# Minibinder replacements against a PTS sugar transporter subunit IIA

The target was subunit IIA of a PTS sugar transporter from Lacrimispora sp., or possibly one domain of it. Its site combined helices, strand residues and loops, and the binder was a 94-residue miniprotein.

Target sequence: MGVLSSSHIFFNNELKEKKDIIQFLAEQSVALGISGNAKEVYDGFMEREAMGPTGIGEGIAVPHTKTDSIGEVSVLIFKSEVPVTWESFDDGPVYMAIALLVPKENPDNIHLQILSTVTRKLVNEEFKKNLFQAGTADEIMELFKELNI

Starting binder sequence: MKKERLFKIAFNMMNIIAPDMYSDNPDMSKEEWKKFFQIVFELLEEISGKKTITDEEKDEYLKKLGKLAKKNRALYGIFKNLIDAVFDVLKENQ

Structure prediction before any mutation:
Amino acid sequence: MGVLSSSHIFFNNELKEKKDIIQFLAEQSVALGISGNAKEVYDGFMEREAMGPTGIGEGIAVPHTKTDSIGEVSVLIFKSEVPVTWESFDDGPVYMAIALLVPKENPDNIHLQILSTVTRKLVNEEFKKNLFQAGTADEIMELFKELNI
Amino acid sequence: MKKERLFKIAFNMMNIIAPDMYSDNPDMSKEEWKKFFQIVFELLEEISGKKTITDEEKDEYLKKLGKLAKKNRALYGIFKNLIDAVFDVLKENQ
């Protein structure tokens, strides 16, 4: 099974602050069985956020964490139709967080490989357009189907 | 796609992963990291200035990257993906 499934994709227009979105994703990581400890996941995300922005630009942020409570590499996606408060290198609005959860024991730096693979796809303007136009989890799953992760 | 957009995305991703790279690769000194990023930025700028790139030229860039990454497979893979992305954009814009 890949790192992303339809149950990992959340369309939500009500959460507008980075910390609230990260809290939501941390809670979902436990509900999905990815992690045993939402607080550790939340703290791990926020520790990385404190080191600098994770907004890559053009509406997308890539928060990520390695924690002991994460059992397997997973991607969670939070998508909003309204801008959320999230530090971005282009100083623009953010609408989507592609969050990466990785076990602490990660000798091949798999999180960095996944981040770079996602970035390669985001360079493709058609892929990015389709990603932002997607309105269902199945549409996003279809777009991510070609990623080898 | 404009070269400016490609360069911005690559630059932003490099800044996003830099904190993880420092913590995950203690074998490289701070000075080695500075040289590594400087050369990678120079490679990206050089490639972004081209209209086309041959397979031979791509191989030469990958060889330079391999020497910079030494034996670090994750580091090599990350920046190979960036070079591949630039190559893909150049091919699509033909």
């Amino acid at each position: 099974m890949g790192v992303l499934s339809s149950s990992h994709i959340f369309f939500n227009n009500e959460l507008k602050e980075k910390k609230d979105i990260i809290q939501f994703l941390a809670e979902q990581s436990v509900a999905l069985g990815i992690s045993g400890n939402a607080k550790e996941v939340y703290d791990g995300f926020m520790e990385r956020e404190a080191m600098g922005p994770t907004g890559i630009g053009e509406g997308i942020a890539v928060p990520h964490t390695k924690t002991d409570s994460i059992g397997e590499v997973s991607v969670l996606i939070f998508k909003s139709e309204v801008p959320v408060t999230w530090e971005s290198f282009d100083d623009g609005p953010v609408y989507m967080a592609i969050a990466l959860l990785v076990p602490k024991e990660n000798p091949d730096n798999i999180h960095l490989q996944i981040l770079s693979t996602v970035t390669r796809k985001l360079v493709n303007e058609e892929f990015k357009k389709n990603l932002f136009q997607a309105g269902t989890a199945d549409e996003i799953m279809e777009l991510f189907k070609e990623l080898n992760i | 796609m404009k070269k400016e957009r490609l360069f911005k995305i690559a630059f932003n991703m490099m800044n996003i992963i830099a904190p993880d790279m420092y913590s995950d690769n203690p074998d490289m000194s701070k000075e080695e990291w500075k040289k590594f990023f400087q050369i990678v930025f120079e490679l990206l700028e050089e490639i972004s200035g081209k209209k086309t790139i041959t397979d031979e030229e791509k191989d030469e860039y990958l060889k330079k990257l391999g020497k910079l990454a030494k034996k670090n497979r994750a580091l090599y893979g990350i920046f190979k993906n960036l070079i591949d992305a630039v190559f893909d954009v150049l091919k699509e814009n033909q």

On the target, Ile56, Val62, Phe89, Leu112, Leu115 and Val123 offered hydrophobic surface, with charged and polar groups such as Arg48, Glu58, His64 and Arg120 nearby. The binder faced them with helices 1 and 4.

All structures, and the effects inferred for each sequence change, were computed rather than measured. Each variant was built on and compared with the parent sequence, meaning the best design up to that point.

## 1. N81E/A85L

Computed for N81E/A85L: essentially unaltered binding to the target. In binder helix 4, Asn81 had hydrogen-bonded to target Ser116 and Thr117, whereas Glu81 used its backbone to bond to target Arg120. Leu85 rested against that arginine as Ala85 had, so the larger side chain found no new partner. The parent sequence was retained.

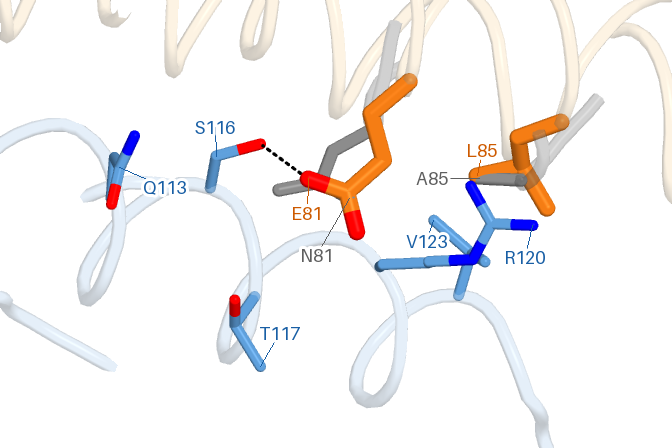
N81E/A85L near target Ser116, Thr117 and Arg120, with old side chains gray, new ones orange and target residues blue. Throughout, dashed lines are the polar contacts of just the one model drawn; the text counts only contacts that most of the models share.

## 2. I78M

The I78M variant, modelled in complex with the target, was seemingly no different as a binder. Ile78 in helix 4 had lain against target Leu112 and Ser116, while the flexible methionine met only the serine. Binder Arg5 also lost its salt bridge to target Glu125, at no evident cost. The replacement was not kept.

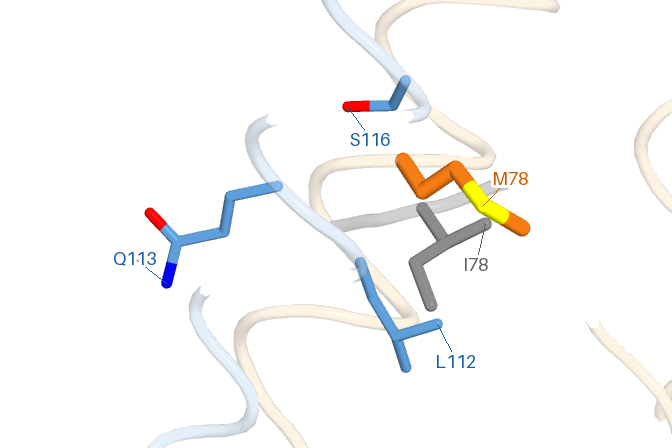
I78M beside target Leu112, Gln113 and Ser116.

## 3. M13T/N15I/N81I

Predicted affinity after M13T/N15I/N81I stood far below that of the parent sequence, and the variant was dropped. The binder could not be placed reliably, leaving only the old contacts to interpret. In helix 1, Met13 had reached target Ile56, Leu115 and Thr119, and Asn15 had touched target Phe89. Threonine may have been too short at 13, and isoleucine at 81 could not supply the side-chain hydrogen bonds to target Ser116 and Thr117. No replacement could be blamed individually.

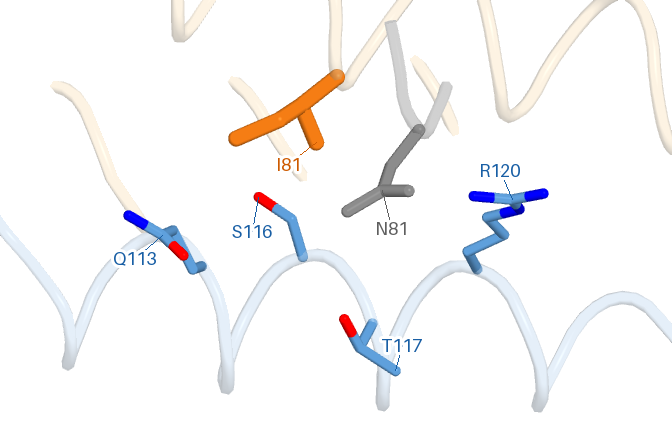
N81I among target Gln113, Ser116, Thr117 and Arg120.

## 4. I16L/P19A

Computed for I16L/P19A: weaker binding to the target. Ile16 in helix 1 had nestled among target Thr54, Ile56, Val62 and Phe89, its backbone bonded to target Arg48, while binder Pro19 met target Met51. The variant's position on the target was uncertain. Leucine's different branching may have suited the hydrophobic patch less well, but losing the proline could equally have mattered. Both replacements were discarded.

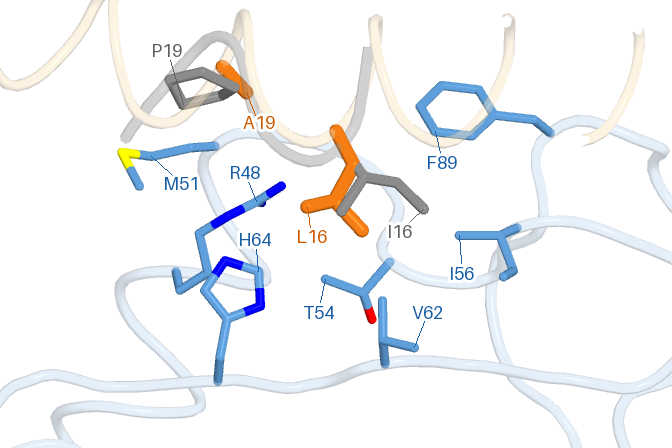
I16L/P19A with target Arg48, Met51, Thr54, Ile56, Val62 and Phe89.

## 5. V89I

Modelled in complex with the target, V89I seemed about as strong a binder as the parent sequence. Valine and isoleucine at this helix 4 position both only grazed target Val123, so the extra carbon apparently added little. The parent sequence stayed.

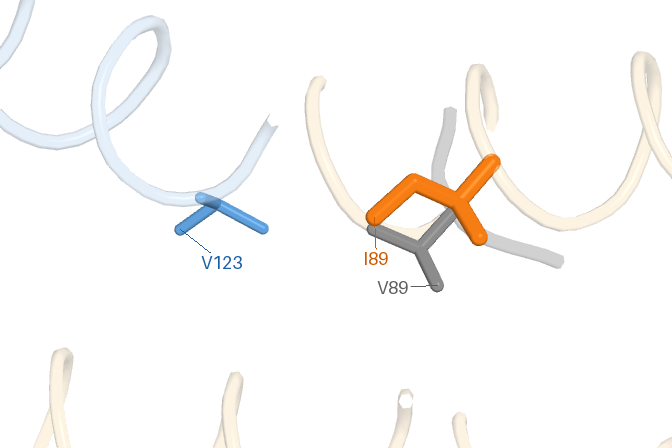
V89I next to target Val123.

## 6. R5M

Predicted affinity after R5M fell below that of the parent sequence. Arg5 in helix 1 had formed salt bridges with target Glu58 and Glu125 and hydrogen bonds to the backbone of target Leu122 and Val123. Methionine kept a long side chain but offered neither charge nor hydrogen-bond donors, which probably explained the loss, although no dependable complex emerged. Arginine was retained.

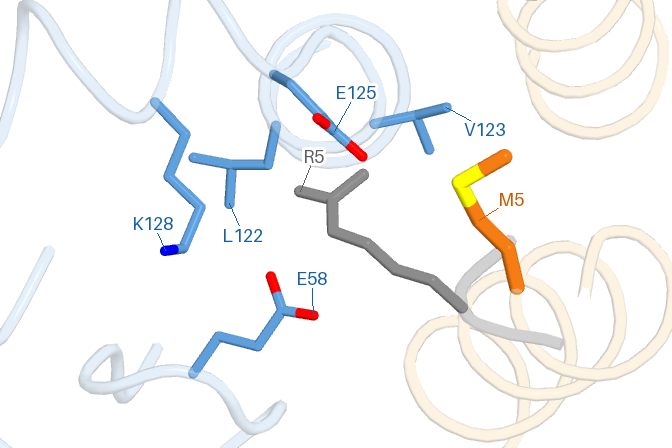
R5M laid onto the earlier design's pose, near target Glu58, Leu122, Val123 and Glu125.

## 7. M1H

Computed for M1H: binding much as before. Neither residue at the binder's N-terminus made lasting contact with the target. The bridge from binder Arg5 to target Glu125 vanished here too, suggesting that it was a dispensable part of the arginine's role. The replacement was not adopted.

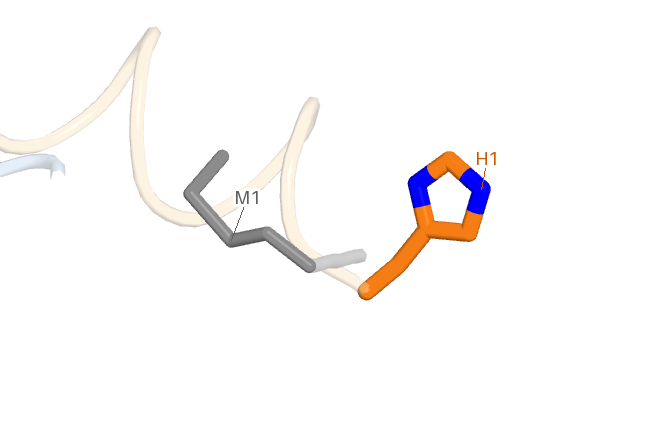
M1H with the old binder laid onto the new pose and no target residue near enough to draw.

## 8. I16V/D88E

The modelled I16V/D88E variant was seemingly no stronger or weaker a binder. Val16 no longer reached target Val62 but kept target Thr54, Ile56 and Phe89, along with the backbone bond to Arg48. In helix 4, Glu88 preserved the salt bridge that Asp88 had made with target Arg120. Conserving the branching at 16 and the charge at 88 may have been sufficient. The parent sequence was unchanged.

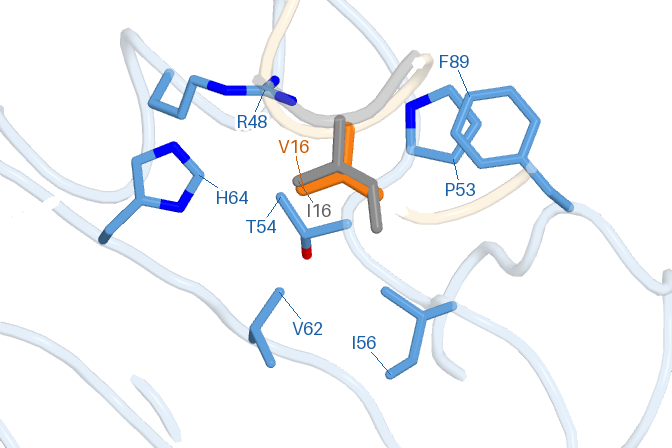
I16V among target Arg48, Thr54, Ile56, Val62 and Phe89.

## 9. A10I

Predicted affinity after A10I stood above that of the parent sequence. Neither alanine nor isoleucine at this helix 1 position engaged the target consistently, so the contacts did not explain the gain. An effect on the binder's own packing was conceivable. This variant became the parent sequence.

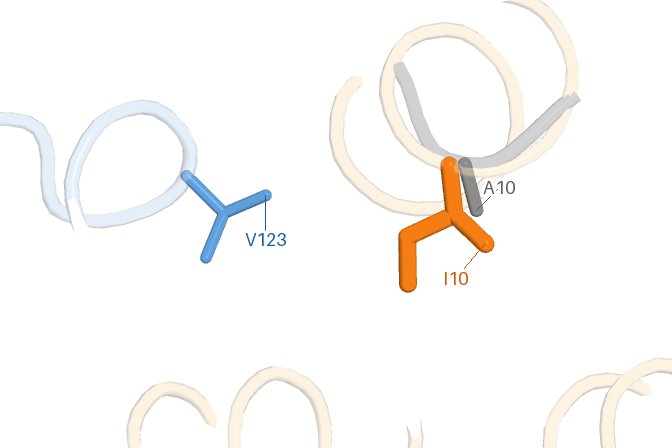
A10I near target Val123.

## 10. D20T/N81R

Computed for D20T/N81R: weaker binding to the target. In helix 1, Thr20 kept the hydrogen bond to target His64 but lacked Asp20's salt bridge with target Arg48. Arg81 leaned on target Gln113, giving up the bonds to Ser116 and Thr117. Binder Asp84 and Asp88 also lost their bridges to target Arg120, perhaps because the new positive charge competed with it. Both replacements made the binder less negative opposite target arginines, and neither was kept.

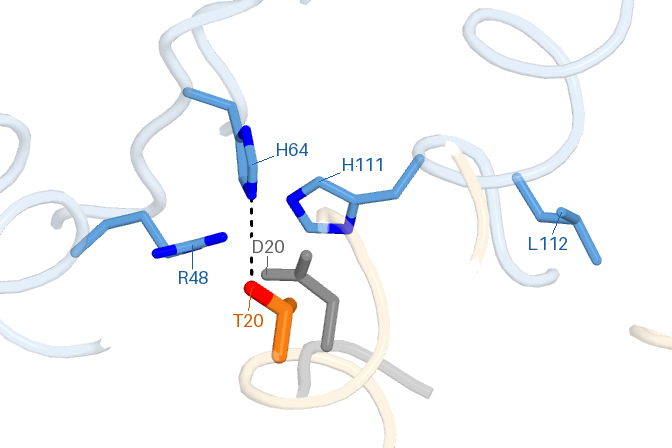
D20T with target Arg48, His64, His111 and Leu112.

## 11. E92Q

The E92Q variant appeared no different as a binder in the modelled complex. Near the end of helix 4, glutamate and glutamine alike merely brushed target Asn124, so the charge seemed to matter little. The parent sequence was retained.

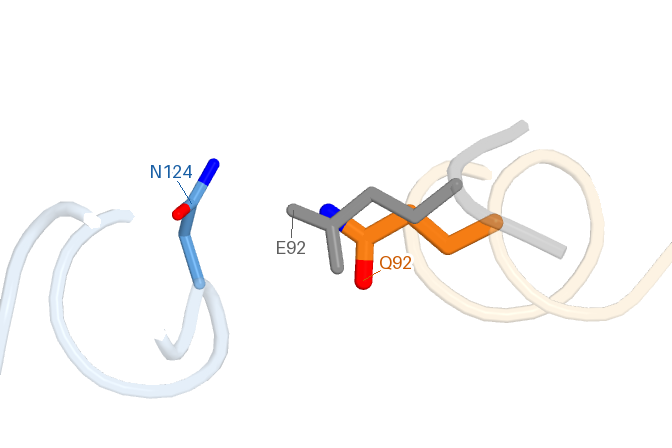
E92Q beside target Asn124.

## 12. I9L/M13Q/I78P

Predicted affinity after I9L/M13Q/I78P rose above that of the parent sequence. In helix 1, Leu9 kept target Val123 and exchanged Ile56 for Glu58. Gln13 gave up Met13's packing against target Ile56, Val62 and Leu115 but hydrogen-bonded to Thr119, whose hydroxyl suited an amide partner. Pro78 held on to target Leu112 while losing Gln113, and was accommodated even though proline often disrupts helices.

The new hydrogen bond was a plausible contributor, but no replacement was tested alone. All three were carried forward.

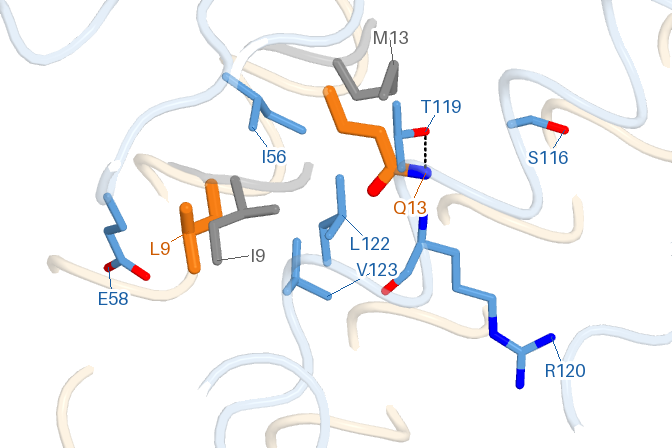
I9L/M13Q with target Ile56, Glu58, Thr119 and Val123.

## 13. N12D/N15L/D88N

Computed for N12D/N15L/D88N: much weaker binding to the target, with no trustworthy binding geometry. Asn12 in helix 1 had hydrogen-bonded to the backbone of target Ile56 and, like Asn15, packed against target Phe89. Aspartate would have put a charge beside these hydrophobic residues and removed a donor, while Asn88 could not form a salt bridge with target Arg120. Leu15 might also have contributed. The variant was set aside.

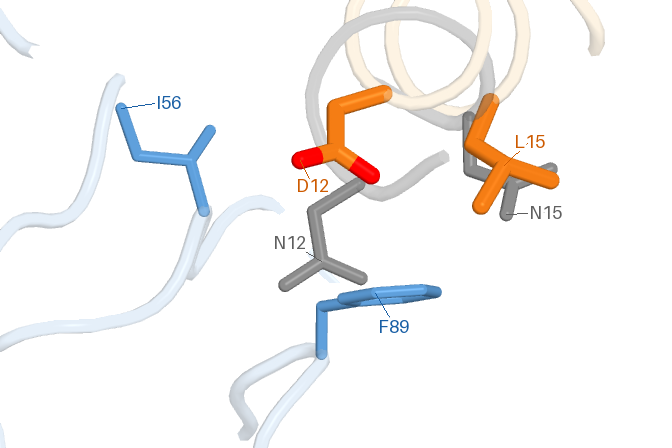
N12D/N15L near target Ile56 and Phe89.

## 14. P19L

Modelled with the target, the P19L variant was seemingly a far weaker binder and was not kept. Pro19 in helix 1 had rested against target Arg48 in this parent sequence. Leucine changed both bulk and backbone freedom, but without a credible placement of the variant, the cause remained unresolved.

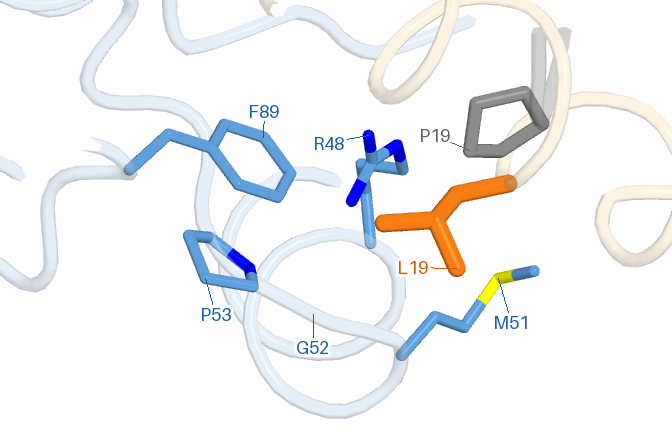
P19L with target Arg48, Met51, Gly52 and Phe89.

## 15. L6N/N81E

Predicted affinity after L6N/N81E stood far above that of the parent sequence. Leu6 in helix 1 had made no persistent target contact, whereas Asn6 hydrogen-bonded to target Glu125, Lys128 and the backbone of Val123. An amide both donates and accepts hydrogen bonds, which suited this mixed polar edge. Glu81 traded Asn81's hydrogen bonds to target Ser116, Thr117 and Arg120 for one to Gln113 and a salt bridge with Arg120. Binder Leu9 also gained contact with target Ile56, Gly57 and Leu122.

N81E had brought no predicted gain alongside A85L, so the benefit could have come from Asn6, the changed background or the pairing. Both replacements entered the parent sequence.

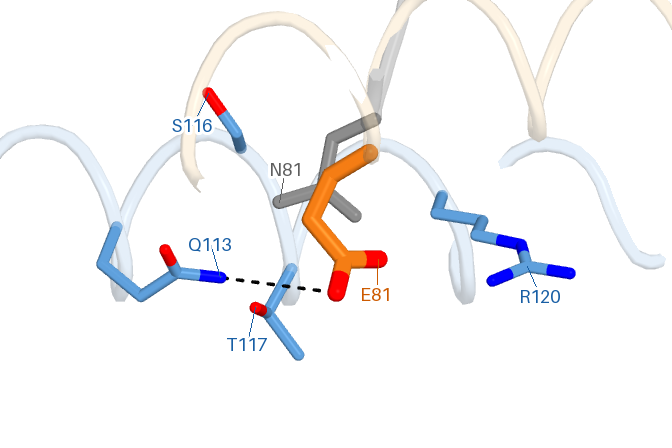
N81E among target Gln113, Ser116, Thr117 and Arg120.

## 16. P19L/E92Q

Computed for P19L/E92Q: little change in binding to the target. Pro19 now touched target Met51, and Leu19 extended this to Arg48 and Gly52. Gln92 hydrogen-bonded to the backbone of target Val123, which Glu92 had only skimmed, while binder Asp24 lost contact with target His111. The earlier penalty for P19L did not recur, perhaps because the revised interface or Gln92 compensated. Neither replacement was adopted.

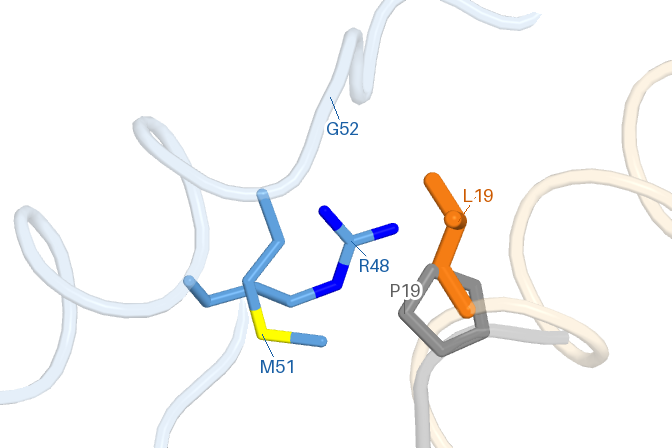
P19L beside target Arg48, Met51 and Gly52.

## The final design and what the target favored

The best design, from variant 15, carried L6N/I9L/A10I/M13Q/I78P/N81E. It was predicted to bind far better than the starting sequence, with a confidently modelled interface.

Final binder sequence: MKKERNFKLIFNQMNIIAPDMYSDNPDMSKEEWKKFFQIVFELLEEISGKKTITDEEKDEYLKKLGKLAKKNRALYGPFKELIDAVFDVLKENQ

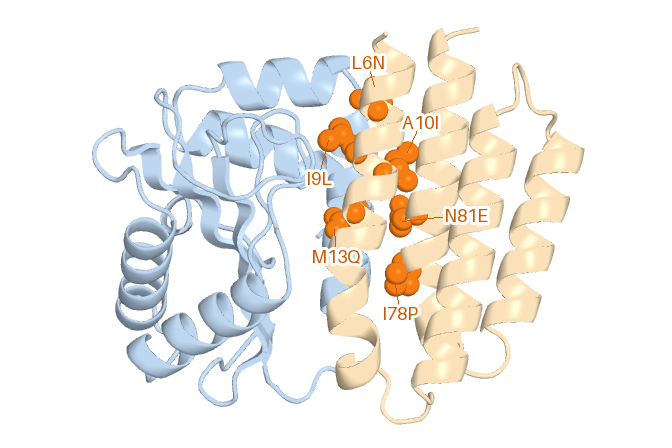
The whole final complex, with the target pale blue, the binder pale orange and side chains that differ from the start as orange spheres.

The predictions favored hydrophobic binder residues at the center of helix 1's contact: a β-branched side chain at 16 against target Thr54, Ile56 and Phe89, and Leu9 and Ile10 beside target Val123. Around them, the preferred design placed amides at 6, 12 and 13, bonding to the target's Val123–Lys128 edge, Ile56 backbone and Thr119, respectively.

Complementary charges completed the favored pattern. Binder Arg5 faced target Glu58, while Asp20 and Asp24 paired with target Arg48 and Lys66. On helix 4, acids at 81, 84 and 88 gathered around target Arg120, and Pro78 sat against target Leu112. Many of these preferences came from combined replacements or untested contacts, so their individual weights remained uncertain.

The predictions argued against removing the charge at binder position 5 and, less directly, against neutralizing 20 or 88, placing an acid at 12, shortening 13, or using isoleucine or arginine at 81. Proline was the safer choice at 19, where leucine was tolerated in only one setting. The replacements tried at 1, 89 and 92 offered no predicted advantage.